# A nanobody meets an addiction module antitoxin

Target, an addiction module antitoxin from Actinomycetes: MSSTYRTVFRPEAQAELRKAPRDMALRILVKLTERETDPLGYNTTALVSQPDRRRLRVGDYRVIYTIDEGELTVWVVRVGHRSTVYDT

Starting nanobody: QVQLVESGGGLVQAGGSLRLSCAASGSTSPILNMGWYRQAPGKQREVVATSNIYGKIKYADSVKGRFTISRDNDKNTVDLQMNNLKPEDTADYYCRATEFDLEELSVSYWGQGTQVTVSS

The predicted pose of the binder on its target:
């Protein structure tokens, strides 16, 4: 079953991605294209404290996102370095 | 804006081969992912194969070993070599490309599709 999702960034995540180095931003975006056909895919895990949120690992960066099955949307909530992305 | 043009579809006997081609034009930014999807009558569109800008390739389980995707990043083309075709491969085949965008971060485009019919 392979519905195709679209990726949408919340404003905070968009700003965070724009601050990342260009090569990392491109890597993150490429990995997000993989989630559009496999939103629960490899290298992602549900967050313990917020189980409706998932974490995608890209090098030292983490992408926090949610899945809206009704709108076929992957909502990107946060993008940040692993050392700081969980502080909020 | 990116425009995608597919070609190579047609009618073929089971066990035969076809090669689909897709060319992207009008791109001004890196194309992060390109791939082939298919949709049979009455079914949802499904991924067949993808190739990202870094060369990572993924296949649907149903086509592994029979289909080969290849991508040319300089020409922004993606081809799908389909061997040992089966009647269940009958579908409209669509090319998809995801382009980097400064405002939206990424934007996806679809081709108009090319029909593949595999007769038994």
């Amino acid at each position: 079953m392979s519905s195709t999702y679209r990726t949408v960034f919340r404003p905070e995540a968009q700003a965070e991605l724009r601050k990342a180095p260009r090569d990392m931003a491109l890597r993150i975006l490429v990995k997000l294209t993989e989630r559009e056909t496999d939103p629960l895919g490899y290298n992602t895990t549900a967050l313990v404290s917020q189980p409706d949120r998932r974490r995608l690992r890209v090098g030292d960066y983490r992408v926090i996102y949610t899945i809206d099955e009704g709108e076929l949307t992957v909502w990107v909530v946060r993008v940040g370095h692993r050392s700081t992305v969980y502080d909020t | 804006q990116v425009q995608l043009v597919e070609s190579g579809g047609g009618l073929v006997q089971a066990g035969g081969s076809l090669r689909l081609s897709c060319a992207a034009s009008g791109s001004t930014s890196p194309i992060l992912n390109m791939g082939w999807y298919r949709q049979a009558p009455g079914k949802q569109r499904e991924v067949v194969a993808t190739s990202n800008i870094y060369g990572k390739i993924k296949y649907a389980d149903s086509v592994k070993g029979r289909f080969t995707i290849s991508r040319d990043n300089d020409k922004n083309t993606v081809d799908l070599q389909m061997n040992n075709l089966k009647p269940e491969d009958t579908a409209d085949y669509y090319c998809r490309a995801t382009e980097f965008d400064l405002e939206e971060l990424s934007v996806s485009y679809w081709g108009q599709g090319t029909q593949v019919t595999v007769s038994s």

Residues are numbered sequentially along each chain, not by an antibody scheme. The site centers on a target helix that presents nonpolar L26, L29 and V30, then T33, acidic E34 and E36, and T37. All three of the binder's recognition loops (CDR1, CDR2 and CDR3) meet this helix, as does its framework. CDR3 also reaches the target's strand residue F9 and helical residues Q14, L17 and R18.

Every structure and binding outcome here is a computer prediction, not a measurement.

## 1. S106L

With S106L, the predicted association with the target improves greatly. The serine in CDR3 makes no lasting contact, whereas leucine lies against target T7, L29 and T33. Covering this surface probably outweighs the contacts lost by binder F100 with target L26 and by binder L105 with target L29. This candidate becomes the current lead.

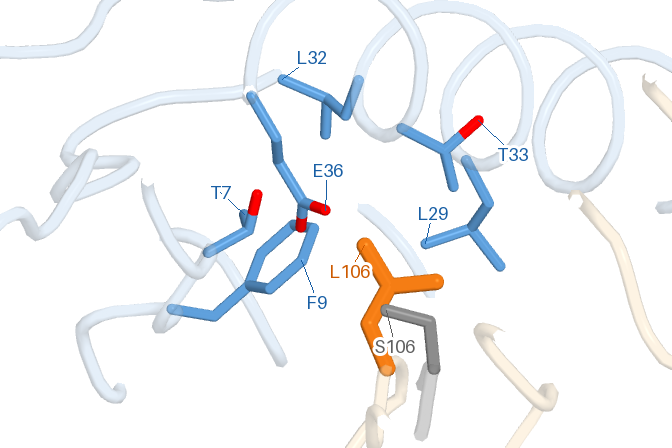
S106L, with the old side chain gray, the new one orange, and target T7, F9, L29, L32, T33 and E36 blue. Each close-up shows one of several predicted models, with close polar atoms joined by dashes; the text follows the consensus of the predictions, so the two can differ.

## 2. L105F

If L105F is built into the current lead, the target is expected to find it a tighter partner. Leucine at this CDR3 position touches target F9, Q14 and L17. Phenylalanine keeps these and adds R18 and L29, suggesting that the ring fills the patch better, although binder E103 loses a backbone hydrogen bond to target Q14. The change is carried forward.

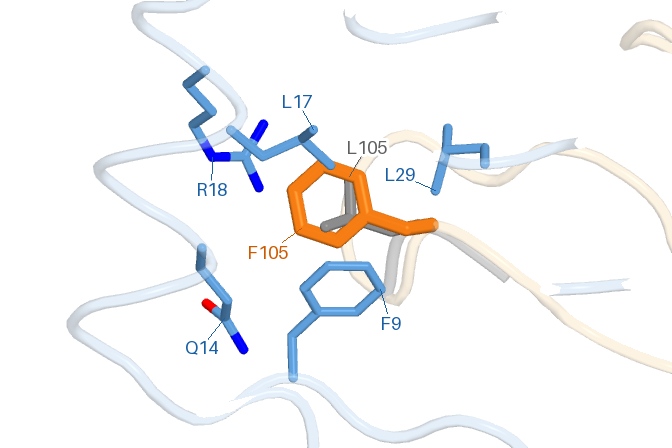
L105F among target F9, Q14, L17, R18 and L29.

## 3. L102E

L102E yields a binder predicted to grip the target about as firmly as the current lead. This CDR3 residue hydrogen-bonds to target R18 through its backbone, which glutamate can do just as leucine does. The added charge forms no salt bridge, and the change is not kept.

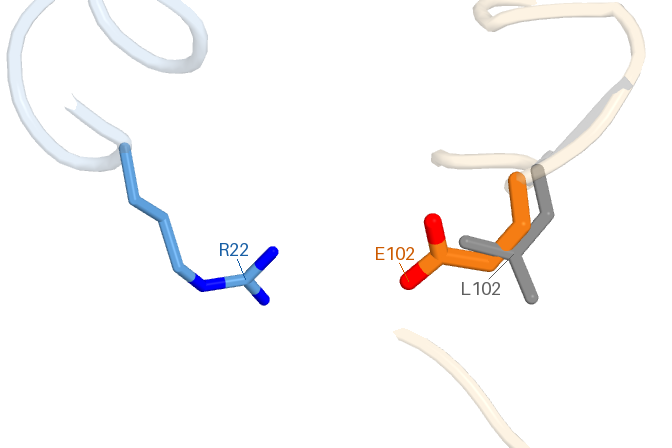
L102E near target R22.

## 4. L102A

The computed effect of L102A on binding is essentially null. The backbone bond to target R18 survives the loss of most of the side chain, implying that leucine's bulk contributes little. The current lead stands.

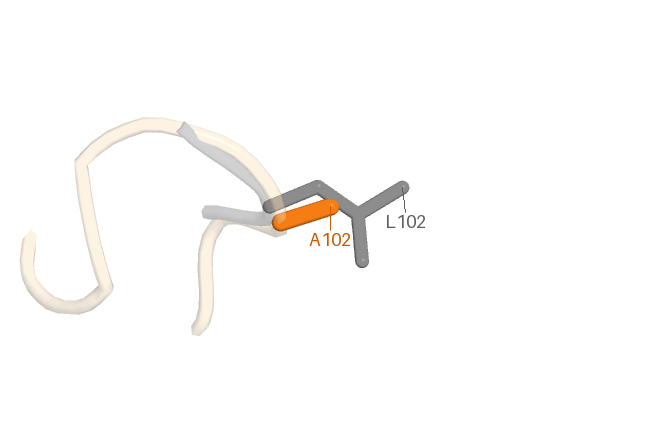
L102A, with no target residue close enough to be drawn.

## 5. L32I + I53P

The binder bearing L32I + I53P is predicted to stick far worse than the current lead. Isoleucine in CDR1 keeps target L29 and V30 but loses L26, while proline in CDR2 settles against V30, which its predecessor only grazed. Hydrogen bonds from binder N33 to target T33 and from binder N52 to target E34 disappear. Branching near the backbone or proline's rigidity may disturb the loops, but their effects cannot be separated.

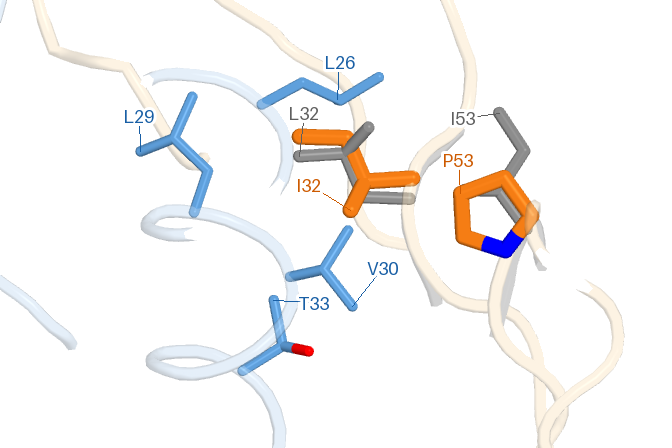
L32I + I53P beside target L26, L29, V30 and T33.

## 6. N52F + F105Y

For predicted binding, N52F + F105Y is strongly detrimental. In CDR2, phenylalanine rests on target T33 and E34, replacing asparagine's contact with V30 and hydrogen bond to E34. Tyrosine at 105 turns packing against target R18 into a hydrogen bond. Elsewhere, binder N33 and Y37 lose their packing on target T33 and T37, so the added bulk may unsettle the wider fit. Neither change is kept.

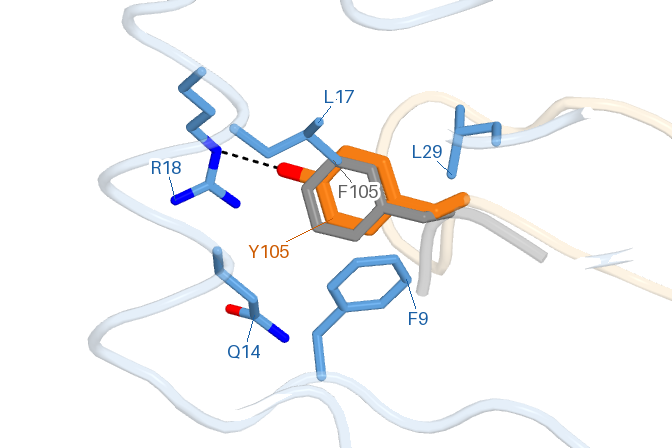
F105Y among target F9, Q14, L17, R18 and L29.

## 7. N52K + L106F

With N52K + L106F, the modelled association deteriorates sharply. In the current lead, binder N52 meets target V30 and E34, and binder L106 meets target T7, L29 and T33. The candidate cannot be placed reliably on the target, so contacts cannot explain the result.

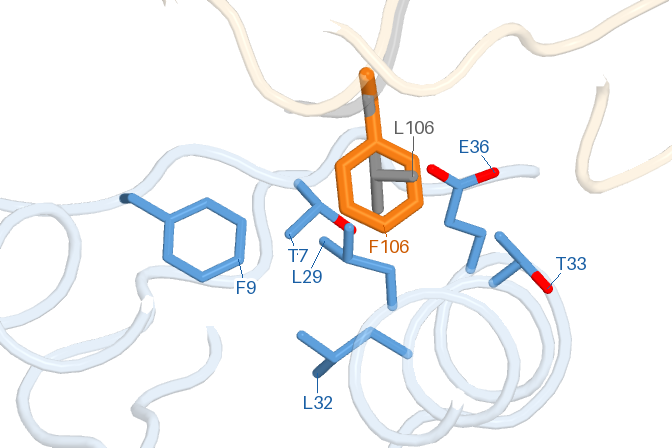
L106F with target T7, F9, L29, L32, T33 and E36.

## 8. R96Y

If R96Y is introduced, the target is expected to find the binder a much looser partner. Arginine at the base of CDR3 forms a salt bridge with target E36 and a hydrogen bond to the backbone of target Y5. Tyrosine touches target T4 and hydrogen-bonds to E36, but this neutral contact appears to be a poor substitute.

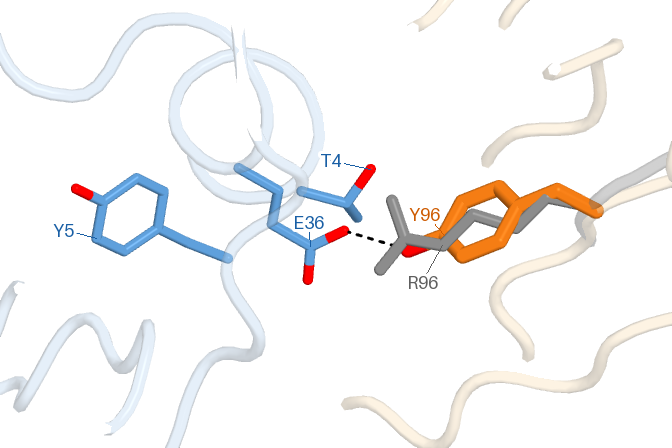
R96Y beside target T4, Y5 and E36.

## 9. N52T + T98I

N52T + T98I yields a binder predicted to grip more firmly than the current lead. Threonine at 52 stays against target V30 and trades the hydrogen bond to E34 for packing. In CDR3, isoleucine at 98 meets target T33 as threonine did, but with a more nonpolar surface. Better packing at either position could explain the gain, and both changes are carried forward.

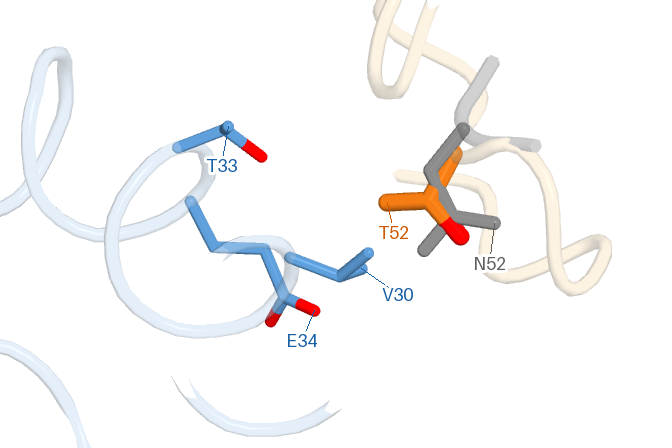
N52T beside target V30, T33 and E34.

## 10. F105Y + S108M

The computed effect of F105Y + S108M is highly unfavorable. Tyrosine hydrogen-bonds to target R18 but gives up packing against R18 and L29. Further along CDR3, methionine reaches target T4, where serine only brushed E36. Both candidates containing F105Y fare badly, which casts suspicion on the hydroxyl without isolating its effect.

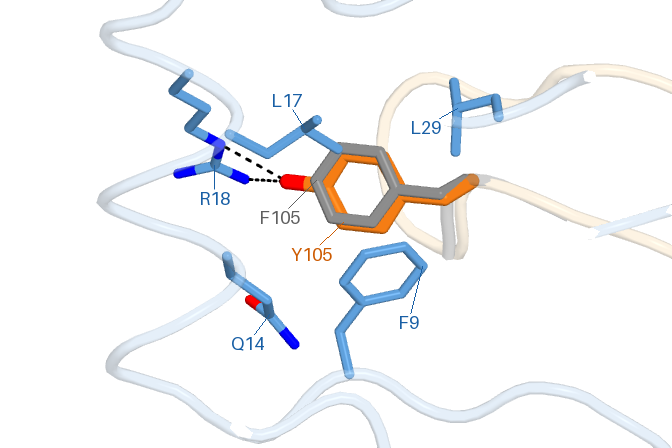
F105Y with target F9, Q14, L17, R18 and L29.

## 11. L102I

The binder bearing L102I is expected to stick about as well as the current lead, which stays in place. The backbone bond to target R18 again persists, apparently indifferent to side-chain shape.

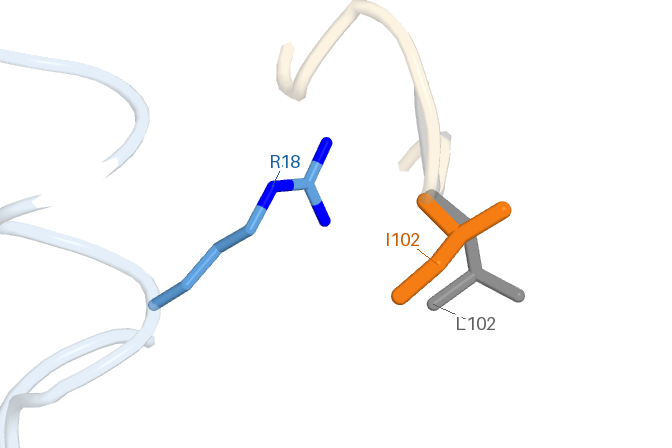
L102I beside target R18.

## 12. K58H + L106K

As far as modelled binding goes, K58H + L106K is severely detrimental. Histidine in CDR2 removes a like-charge approach to target R35, but forfeits a salt bridge with D38 and only skims T37. Lysine at 106 keeps target L29 and T33 and pairs with E36, yet loses T7. The cost may come from placing a charge on nonpolar surface, from the missing D38 bridge, or both.

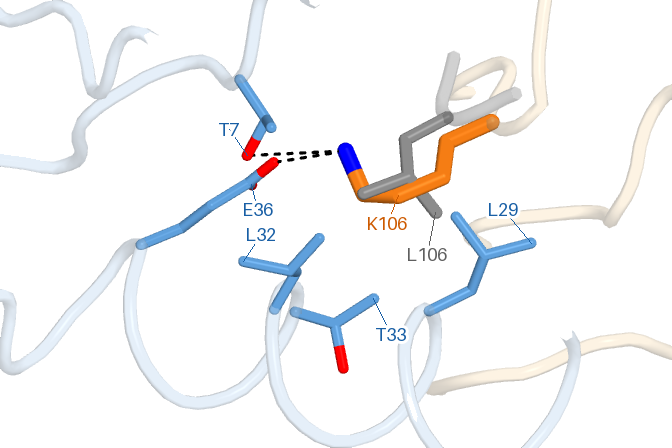
L106K among target T7, L29, L32, T33 and E36.

## 13. R96T + L102F

With R96T + L102F, the predicted association deteriorates. Threonine loses arginine's links to target Y5 and E36, while phenylalanine preserves the backbone bond to target R18. Binder Y37 and K58 find new hydrogen bonds, though K58 loses its bridge to target D38. Given the tolerance of position 102, R96T is the likelier cause.

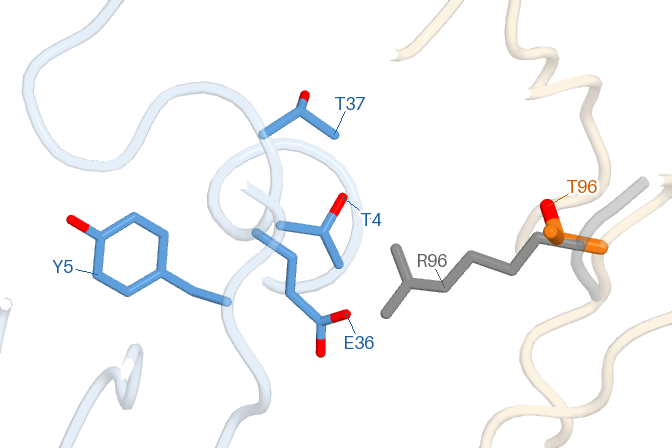
R96T with target T4, Y5, E36 and T37.

## 14. L32K + R96N

If L32K + R96N is built in, the binder is predicted to be a far looser partner. Lysine touches target T33 instead of nonpolar L29 and V30, and asparagine holds neither Y5 nor E36 of the target. The whole binder sits differently, so these local differences are an uncertain guide to the cause.

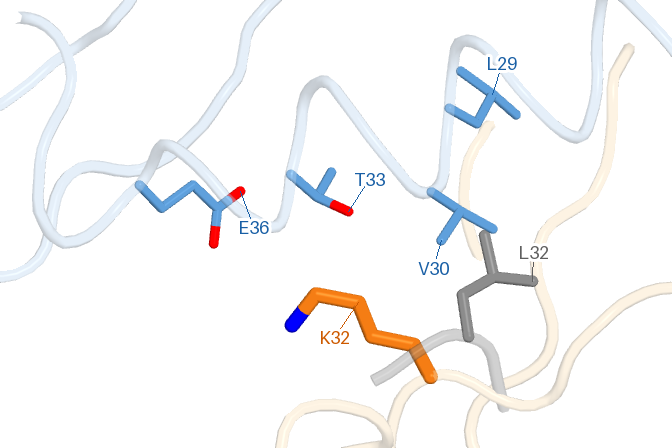
L32K with target L29, V30, T33 and E36.

## 15. Y54L + I98L

Y54L + I98L yields a binder with a much weaker computed grip than the current lead. Tyrosine in CDR2 spans target R27 and V30, whereas leucine reaches only V30. Leucine at 98 keeps target T33 and adds E36. Either the loss of the broad ring or the shifted branch at 98 could spoil the fit.

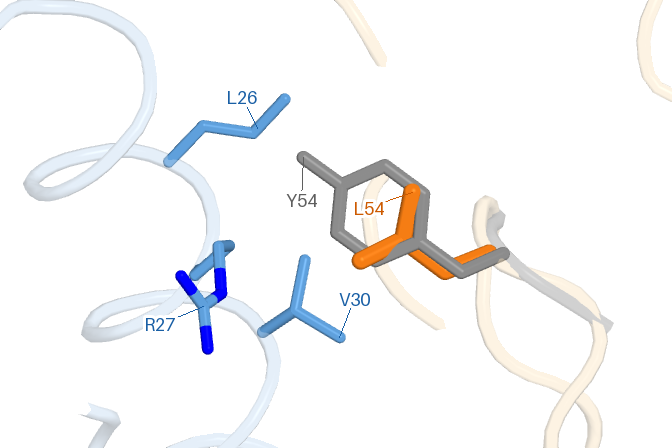
Y54L beside target L26, R27 and V30.

## 16. F105E

The predicted effect of F105E on binding is unfavorable. Glutamate gains a hydrogen bond to target Q14 and a salt bridge with R18, but no longer packs against L17 or R18. The polar bonds apparently fail to repay the lost ring surface and the cost of stripping water from a carboxylate.

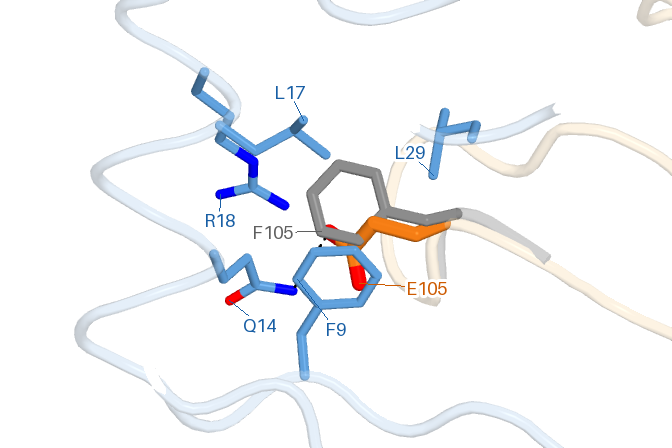
F105E among target F9, Q14, L17, R18 and L29.

## 17. L106M

The binder bearing L106M is predicted to stick about as well as the current lead. Methionine retains target T7, L29 and T33 and extends to target F9 and L32. The extra contacts bring no clear gain, perhaps because ordering a flexible chain has its own cost. Leucine stays.

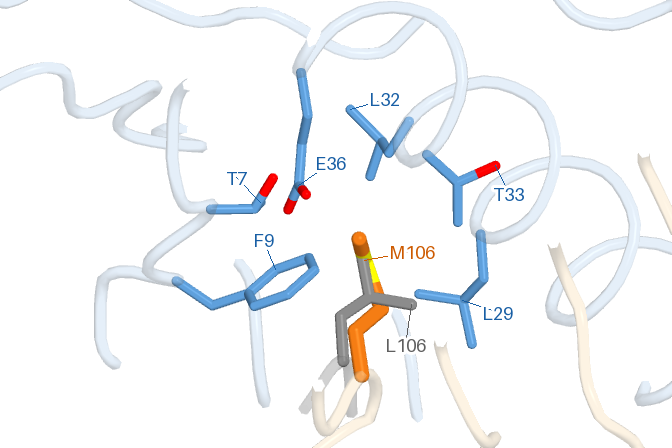
L106M among target T7, F9, L29, L32, T33 and E36.

## 18. R96W

For computed binding, R96W is strongly detrimental. Tryptophan makes no stable contact in place of arginine's bonds to target Y5 and E36, and binder Y37 loses its packing against target T37. Bulk seems unable to replace arginine's charge and reach.

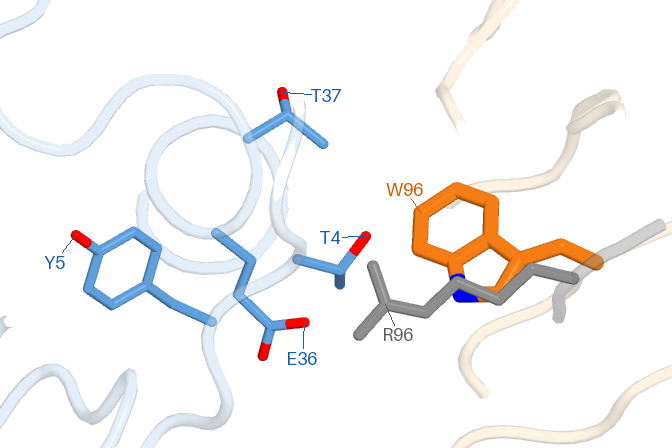
R96W with target T4, Y5, E36 and T37.

## The resulting design

The best design is candidate 9, which carries N52T + T98I + L105F + S106L. It is predicted to bind far better than the starting nanobody, and its interface is modelled with confidence.

Final sequence: QVQLVESGGGLVQAGGSLRLSCAASGSTSPILNMGWYRQAPGKQREVVATSTIYGKIKYADSVKGRFTISRDNDKNTVDLQMNNLKPEDTADYYCRAIEFDLEEFLVSYWGQGTQVTVSS

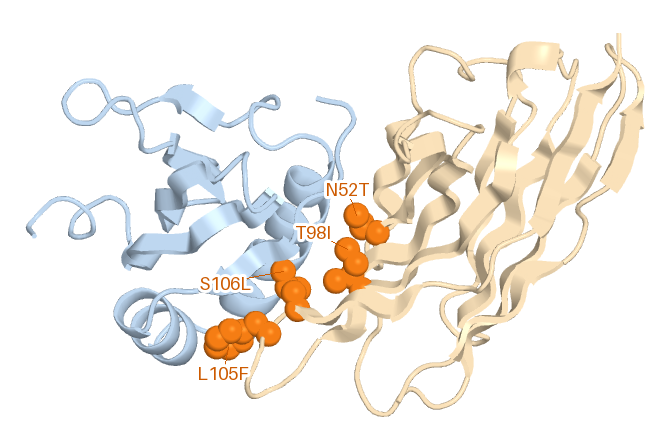
The final complex, with the target pale blue, the binder pale orange, and side chains that differ from the start as orange spheres.

## What this target wants from a binder

The predictions favor a CDR3 that combines nonpolar packing with a well-placed positive charge. Binder position 106 calls for leucine or methionine against target T7, L29 and T33. Position 105 does best with phenylalanine across target F9, Q14, L17, R18 and L29. Position 96 needs arginine to engage target E36 and the Y5 backbone, and every candidate that replaces it loses predicted affinity. Position 102 acts through its backbone and accepts varied side chains.

Along the target helix, the predictions favor binder T52 and I98, tested only as a pair. They also support retaining binder L32 and Y54 against target V30, and binder K58 opposite target D38, though that evidence likewise comes from paired changes.

The predictions argue against glutamate at binder position 105 and, less conclusively, against tyrosine there or phenylalanine or lysine at 52 or 106. On this surface, a new hydrogen bond or salt bridge is not expected to make up for lost nonpolar packing.